The target is a TerB family tellurite resistance protein from a Myxococcales bacterium.

Target sequence: MTLDDLEPHERLAFAGLVRTMVRADGVLTAAESAALSTLAREVGSLRFWRCMTEAQQALPDMEDLSDAARNVSRPPVQQWIYEVLVGMAAADGNMGEAEGRLLDWLRALWGL

Starting binder sequence: MSEEEEEEEEEYEEKLEEIAQEIYSLIFEVLEAGDSEKANELVEVFEEYEEEGDDVEDLLREVTKIVKGFKNNENIQKSVKALKKVLDKYQQ

The predicted pose of the binder on its target:
């Protein structure tokens, strides 16, 4: 699945969740930086970063992020986004409490 | 394609991946500082570098111009230093 397979509102939620995951522990580690780079190149780097800037502008807080995530209604998209986030959180072999809470929240939201 | 050409392509791809990792980290830090316009400028500068194959000195010069207003941001300065270290590796 690529960014082209997502609808605009799904791309917005995806980018917002990625941004929040990377920020979850407050520090951008080398492992997180590498995972972010790999993701960006896999899905199309220019488009990925455009989505990231749009999400930063449109989803400034968790209430906005929560609303965006709720609007992702297609189960294959939900599953794919969740799996990407799990892969990012596991990149350095250490999942922080904040990353775990984000994933737990998202799993409950989408019934995964 | 010859073995030499395959090795050169692999080395070029490794160079781009290493640079991309650092410039994407910088883009992220500029975005987190709230300046999506400067973050987008960095994206465009790196895309042009990838397409045109400019000197790493040109890339560093353009990046430095874009981020000069962030001298008091520790995360951005740390990311700029990391990017400079990678680019210095390839200037020779």
């Amino acid at each position: 699945m690529t960014l082209d397979d997502l609808e605009p509102h799904e791309r917005l939620a995806f980018a917002g969740l990625v941004r929040t995951m990377v920020r979850a522990d407050g520090v951008l580690t080398a492992a997180e930086s590498a995972a972010l780079s790999t993701l960006a190149r896999e899905v199309g780097s220019l488009r990925f970063w455009r989505c990231m800037t749009e999400a930063q502008q449109a989803l400034p807080d968790m209430e906005d992020l929560s609303d965006a995530a709720r609007n992702v209604s297609r189960p294959p998209v939900q599953q794919w986004i969740y799996e990407v986030l799990v892969g990012m959180a596991a990149a350095d072999g250490n999942m922080g409490e904040a990353e775990g809470r984000l994933l737990d929240w998202l799993r409950a939201l989408w019934g995964l | 394609m010859s073995e030499e050409e395959e090795e050169e392509e692999e080395e070029y791809e490794e160079k781009l991946e290493e640079i991309a990792q650092e410039i994407y980290s910088l883009i992220f830090e500029v975005l987190e500082a709230g300046d999506s316009e400067k973050a987008n400028e960095l994206v465009e500068v790196f895309e042009e570098y990838e397409e045109e194959g400019d000197d790493v000195e040109d890339l560093l010069r353009e990046v430095t111009k874009i981020v000069k207003g962030f001298k008091n941001n520790e995360n951005i300065q740390k990311s700029v230093k990391a990017l400079k270290k990678v680019l210095d590796k390839y200037q020779q």

Every structure and effect on binding described here was computed by a model that predicts complexes and judges their interfaces, not measured.

The first variant, p.Glu32Pro in the binder's first helix, was predicted to weaken binding. The model could not place the binder reliably with either residue, so contacts offered no explanation, although proline generally disrupts helices.

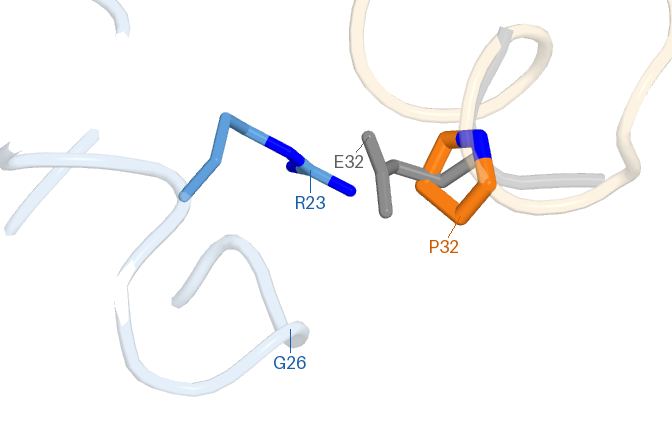
p.Glu32Pro near target Arg23 and Gly26, with the old binder laid onto the new pose, the old side chain in gray, the new one in orange and target residues in blue. Here and below, any dashes link polar atoms that lie close in one sampled model; the text follows the consensus of the predictions, so the two can differ.

With p.Val43Leu, in the second helix, the modelled interaction got weaker. The binder's placement stayed uncertain, leaving the cause unclear.

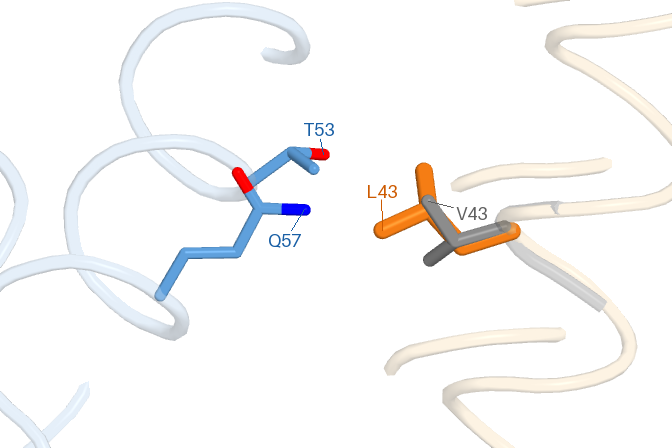
p.Val43Leu near target Thr53 and Gln57, with the old binder laid onto the new pose.

The mutation p.Ser25Ala left predicted binding about the same. The alanine only grazed target Leu28 and Ser33, and the starting design remained the running best.

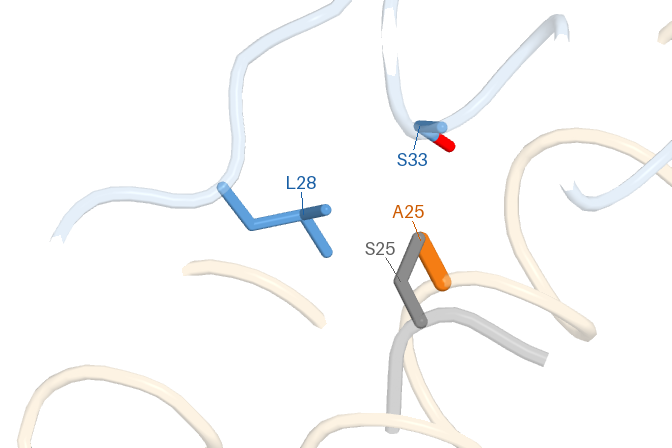
p.Ser25Ala with target Leu28 and Ser33.

Next, p.Tyr24Asp was predicted to boost binding greatly. Where the tyrosine version had no dependable pose, the aspartate sat against target Ser37 and Trp49 and hydrogen-bonded to both. A short carboxylate can accept bonds from a serine hydroxyl and a tryptophan NH, which probably anchored the first helix. This variant became the running best.

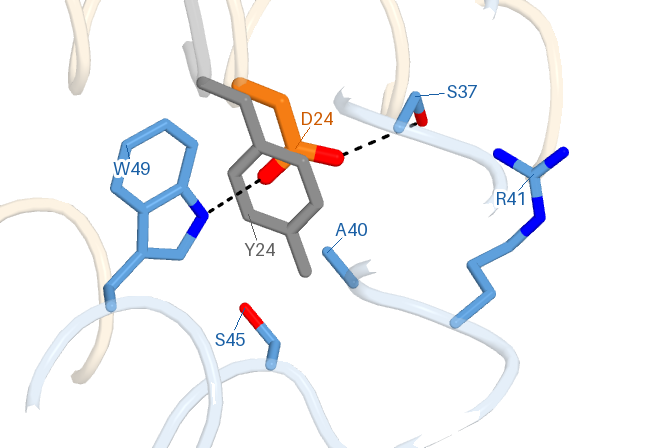
p.Tyr24Asp with target Ser37, Ala40, Arg41, Ser45 and Trp49.

By the model, p.Ser25Phe made the binder far less likely to bind. The serine had hydrogen-bonded to target Ser33, whereas the ring leaned on target Leu28, and binder Gln21 also lost its packing against Ser33. The ring may have been too bulky for this spot.

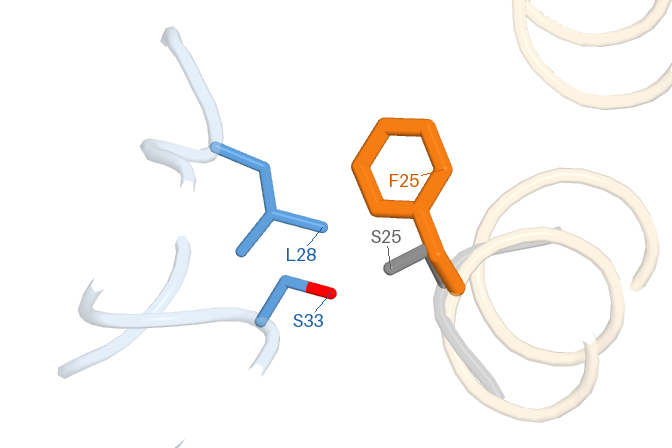
p.Ser25Phe with target Leu28 and Ser33.

Together, p.Phe46Leu and p.Ser79Arg were predicted to strengthen binding. Leu46 brushed target Ser45, where the phenylalanine had made no lasting contact, while position 79 in the fourth helix had none before or after. Elsewhere, binder Glu50 gained a salt bridge to target Arg41, and binder Gln21 swapped a backbone hydrogen bond with target Ser33 for a side-chain one. The benefit may have been indirect, and neither mutation could be credited alone. Both entered the running best.

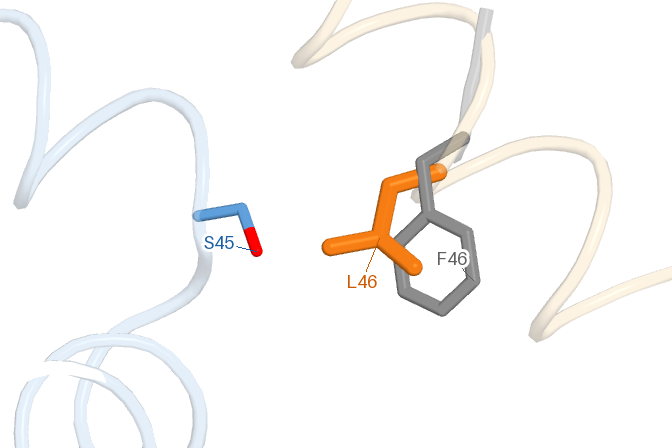
p.Phe46Leu with target Ser45.

The combination of p.Ile27Lys, p.Ser36Thr and p.Glu47Asp was computed to be strongly unfavorable. Thr36 engaged target Thr53 and Gln57 more closely than the serine had, and Lys27 still lay against target Trp49, but brought a charge to a hydrophobic contact. The shorter Asp47 lost the glutamate's packing with target Ser45 and Leu46 and its hydrogen bond to the Leu46 backbone. The changes at 27 and 47 were both plausible causes.

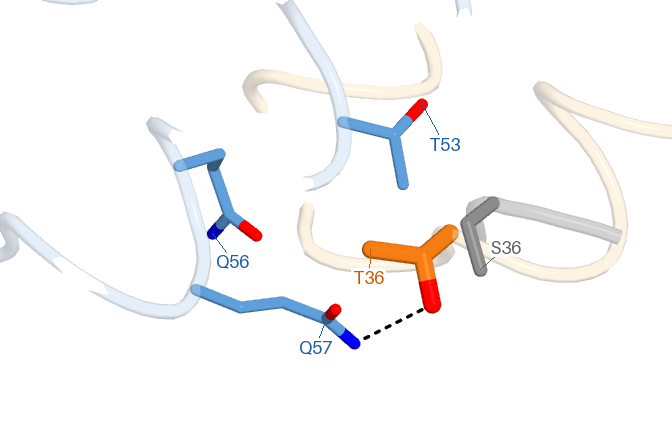
p.Ser36Thr with target Thr53, Gln56 and Gln57.

Pairing p.Phe28Leu with p.Glu29Phe was predicted to diminish binding. Binder Phe28 had nestled among target Val22, Leu36, Trp49 and Met52. Its replacement shifted toward target Leu28 and Ser33 and no longer reached Val22 or Met52. Phe29 rested on target Leu28, which the glutamate had only skimmed, but this apparently did not make up for a less well filled hydrophobic patch.

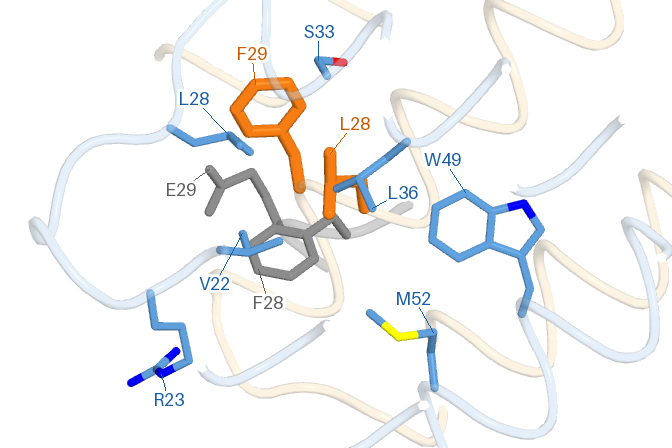
p.Phe28Leu and p.Glu29Phe with target Val22, Arg23, Leu28, Ser33, Leu36, Trp49 and Met52.

With p.Leu31Arg and p.Glu32Ser, the modelled interaction got much weaker. Leu31 had covered target Met52 and Thr53, and Glu32 had formed salt bridges with target Arg19 and Arg23. Afterwards the model could not settle on a pose. Removing an acid and adding a base probably suited this arginine-bearing surface poorly.

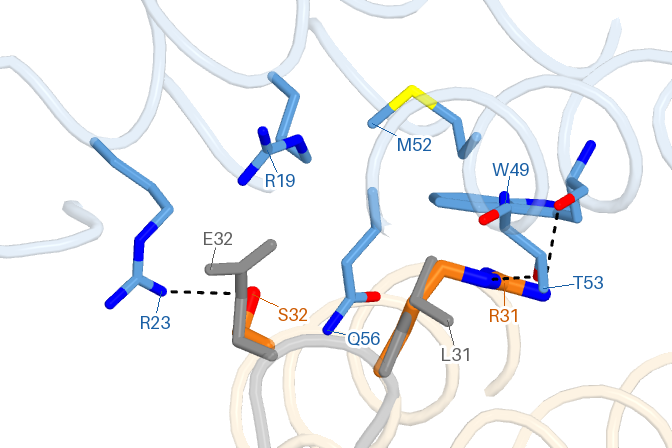
p.Leu31Arg and p.Glu32Ser with target Arg19, Arg23, Trp49, Met52, Thr53 and Gln56.

A variant carrying p.Ala20His, p.Leu31Thr and p.Glu47Asp was less likely to bind, by the model. His20 hydrogen-bonded to target Ser37 and lay against Arg41, both of which the alanine had hardly reached. However, the more polar Thr31 kept target Thr53 but lost Met52, and Asp47 again made no lasting contact. Those losses may have outweighed the gain.

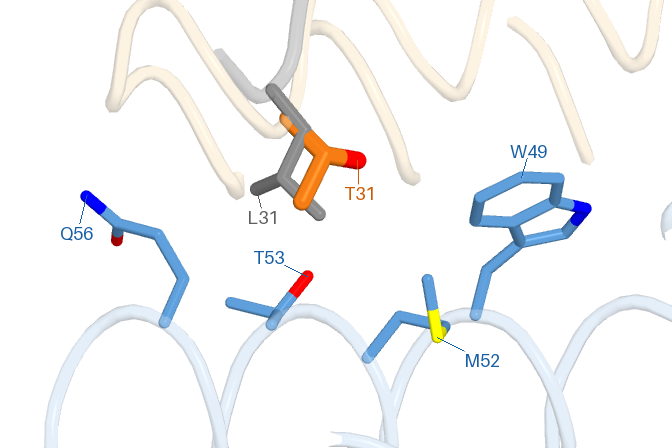
p.Leu31Thr with target Trp49, Met52, Thr53 and Gln56.

The pair p.Ile27Val and p.Glu50Asp was computed to be roughly neutral and was not kept. Valine preserved the hydrophobic contact with target Trp49. Asp50 lost the salt bridge to target Arg41, suggesting that this bridge mattered little.

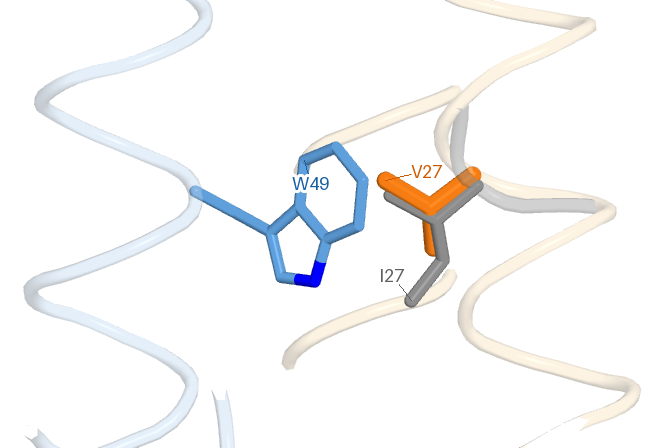
p.Ile27Val with target Trp49.

Predicted binding hardly moved with p.Gln21Thr, so the running best stood. Threonine still met target Ser33 and Ser37, but gave up the glutamine's contact with Ala34 and its hydrogen bond to Ser33. That bond had also vanished in several weaker variants, yet losing it here cost little.

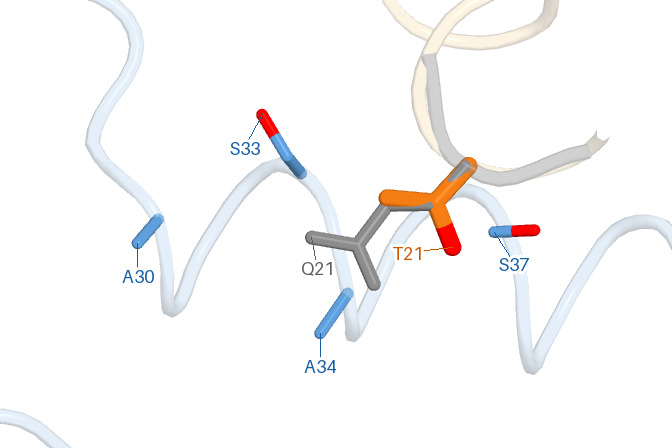
p.Gln21Thr with target Ala30, Ser33, Ala34 and Ser37.

Combining p.Ile27Ser and p.Glu50Gln was predicted to weaken binding sharply. The small, polar Ser27 scarcely reached target Trp49, and the uncharged Gln50 could not form a salt bridge with target Arg41. Since that bridge had already seemed dispensable, lost packing against the tryptophan was the likelier cause.

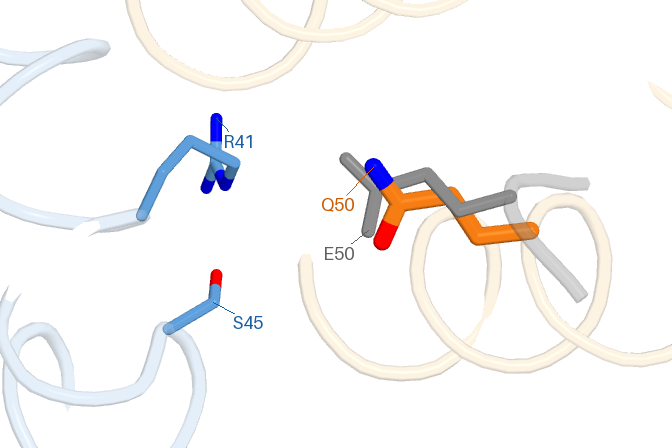
p.Glu50Gln with target Arg41 and Ser45.

The modelled interaction was essentially unchanged by p.Ser25Ala, p.Ile27Val and p.Glu50Ala, and none was carried forward. Val27 maintained contact with target Trp49, while the alanines gave up the hydrogen bond to target Ser33 and the salt bridge to target Arg41. This suggested that small size mattered more than hydrogen bonding at position 25, and pointed again to position 27 in the previous variant.

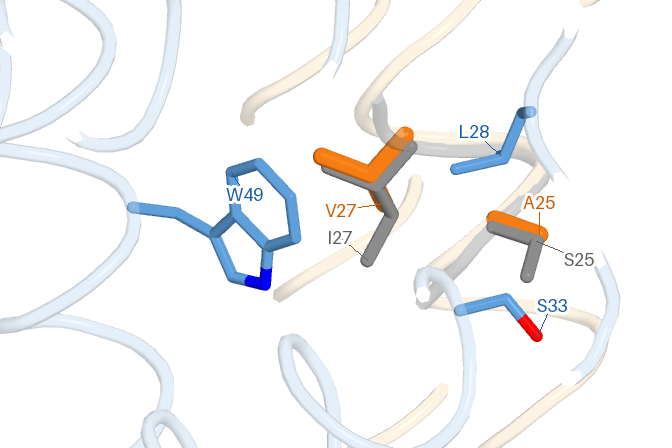
p.Ser25Ala and p.Ile27Val with target Leu28, Ser33 and Trp49.

Introducing p.Ala20Arg and p.Asp24Lys was computed to be highly unfavorable. The binder no longer had a reliable pose. Lysine could not accept the hydrogen bonds that Asp24 had made with target Ser37 and Trp49, and both new positive charges may have been repelled by target Arg41, which Ala20 had lightly touched.

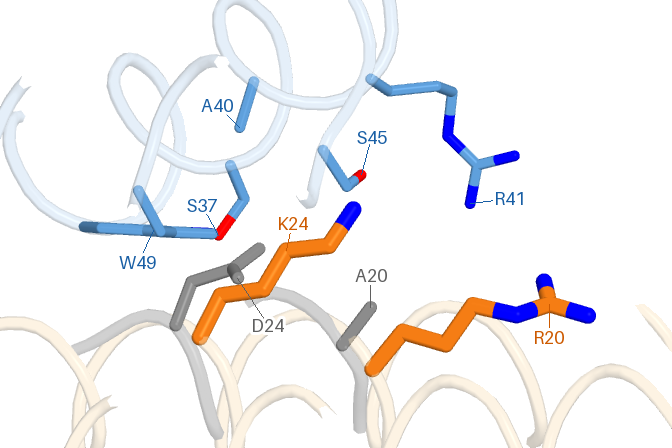
p.Asp24Lys and p.Ala20Arg with target Ser37, Ala40, Arg41, Ser45 and Trp49.

The mutations p.Leu31Val, p.Ala39Gln and p.Val43Ile together were predicted to boost binding. Val31 kept target Met52 and traded Thr53 for Gln56. Gln39, replacing an alanine with no lasting contact, lay against target Thr53 and hydrogen-bonded to Gln56 and Gln57. Ile43 met target Arg50, whereas the valine had touched target Ser45, Leu46 and Trp49. Binder Glu47 gained a salt bridge to Arg50 while losing its backbone hydrogen bond, and binder Glu50 lost its bridge to target Arg41. The glutamine's reach and amide group may have helped, but no mutation was tested alone. All three were kept.

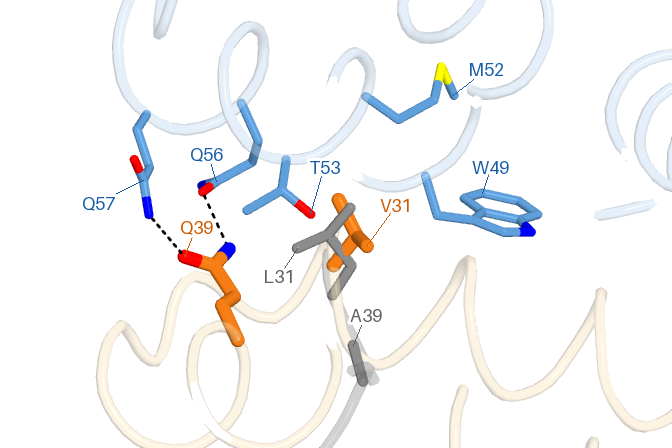
p.Leu31Val and p.Ala39Gln with target Trp49, Met52, Thr53, Gln56 and Gln57.

That variant was the best overall, with a confidently modelled interface and far stronger predicted binding than the start. It carried p.Tyr24Asp, p.Leu31Val, p.Ala39Gln, p.Val43Ile, p.Phe46Leu and p.Ser79Arg.

Final binder sequence: MSEEEEEEEEEYEEKLEEIAQEIDSLIFEVVEAGDSEKQNELIEVLEEYEEEGDDVEDLLREVTKIVKGFKNNENIQKRVKALKKVLDKYQQ

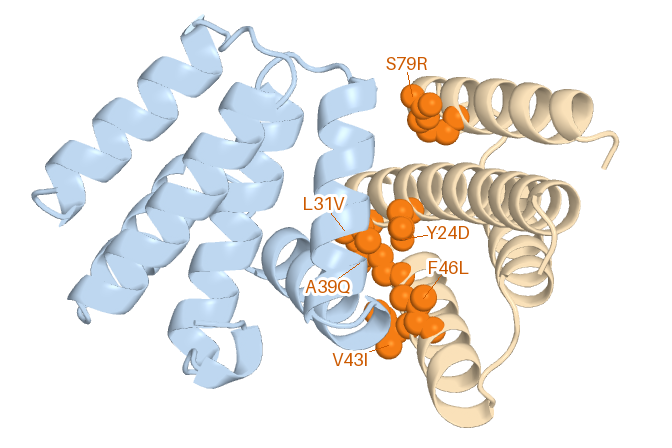
The final complex, with the target in pale blue, the binder in pale orange and side chains that differ from the start as orange spheres.

Against this target, the predictions favor a binder built around target Trp49. The clearest evidence is for aspartate at binder position 24, hydrogen-bonding to that tryptophan and to target Ser37. Mostly from combined mutations, they also favor hydrophobic residues nearby: isoleucine or valine at 27 against Trp49, phenylalanine at 28 among target Val22, Leu36, Trp49 and Met52, and valine or leucine at 31 against Met52. Around this core, the best model has binder Glu29 and Glu32 pairing with target Arg23, Glu32 also with Arg19, and Glu47 with target Arg50. On the second helix, binder Gln39 bonds to target Gln56 and Gln57, while binder Ile43 and Leu46 add packing.

Binder positions 21 and 50 appear tolerant, and position 25 seems to need only a small residue. The predictions argue against bulk at 25 and, less certainly, against polar residues at 27 or 31, a smaller side chain at 28, a shorter acid at 47, and losing acids or adding positive charges near the target's arginines.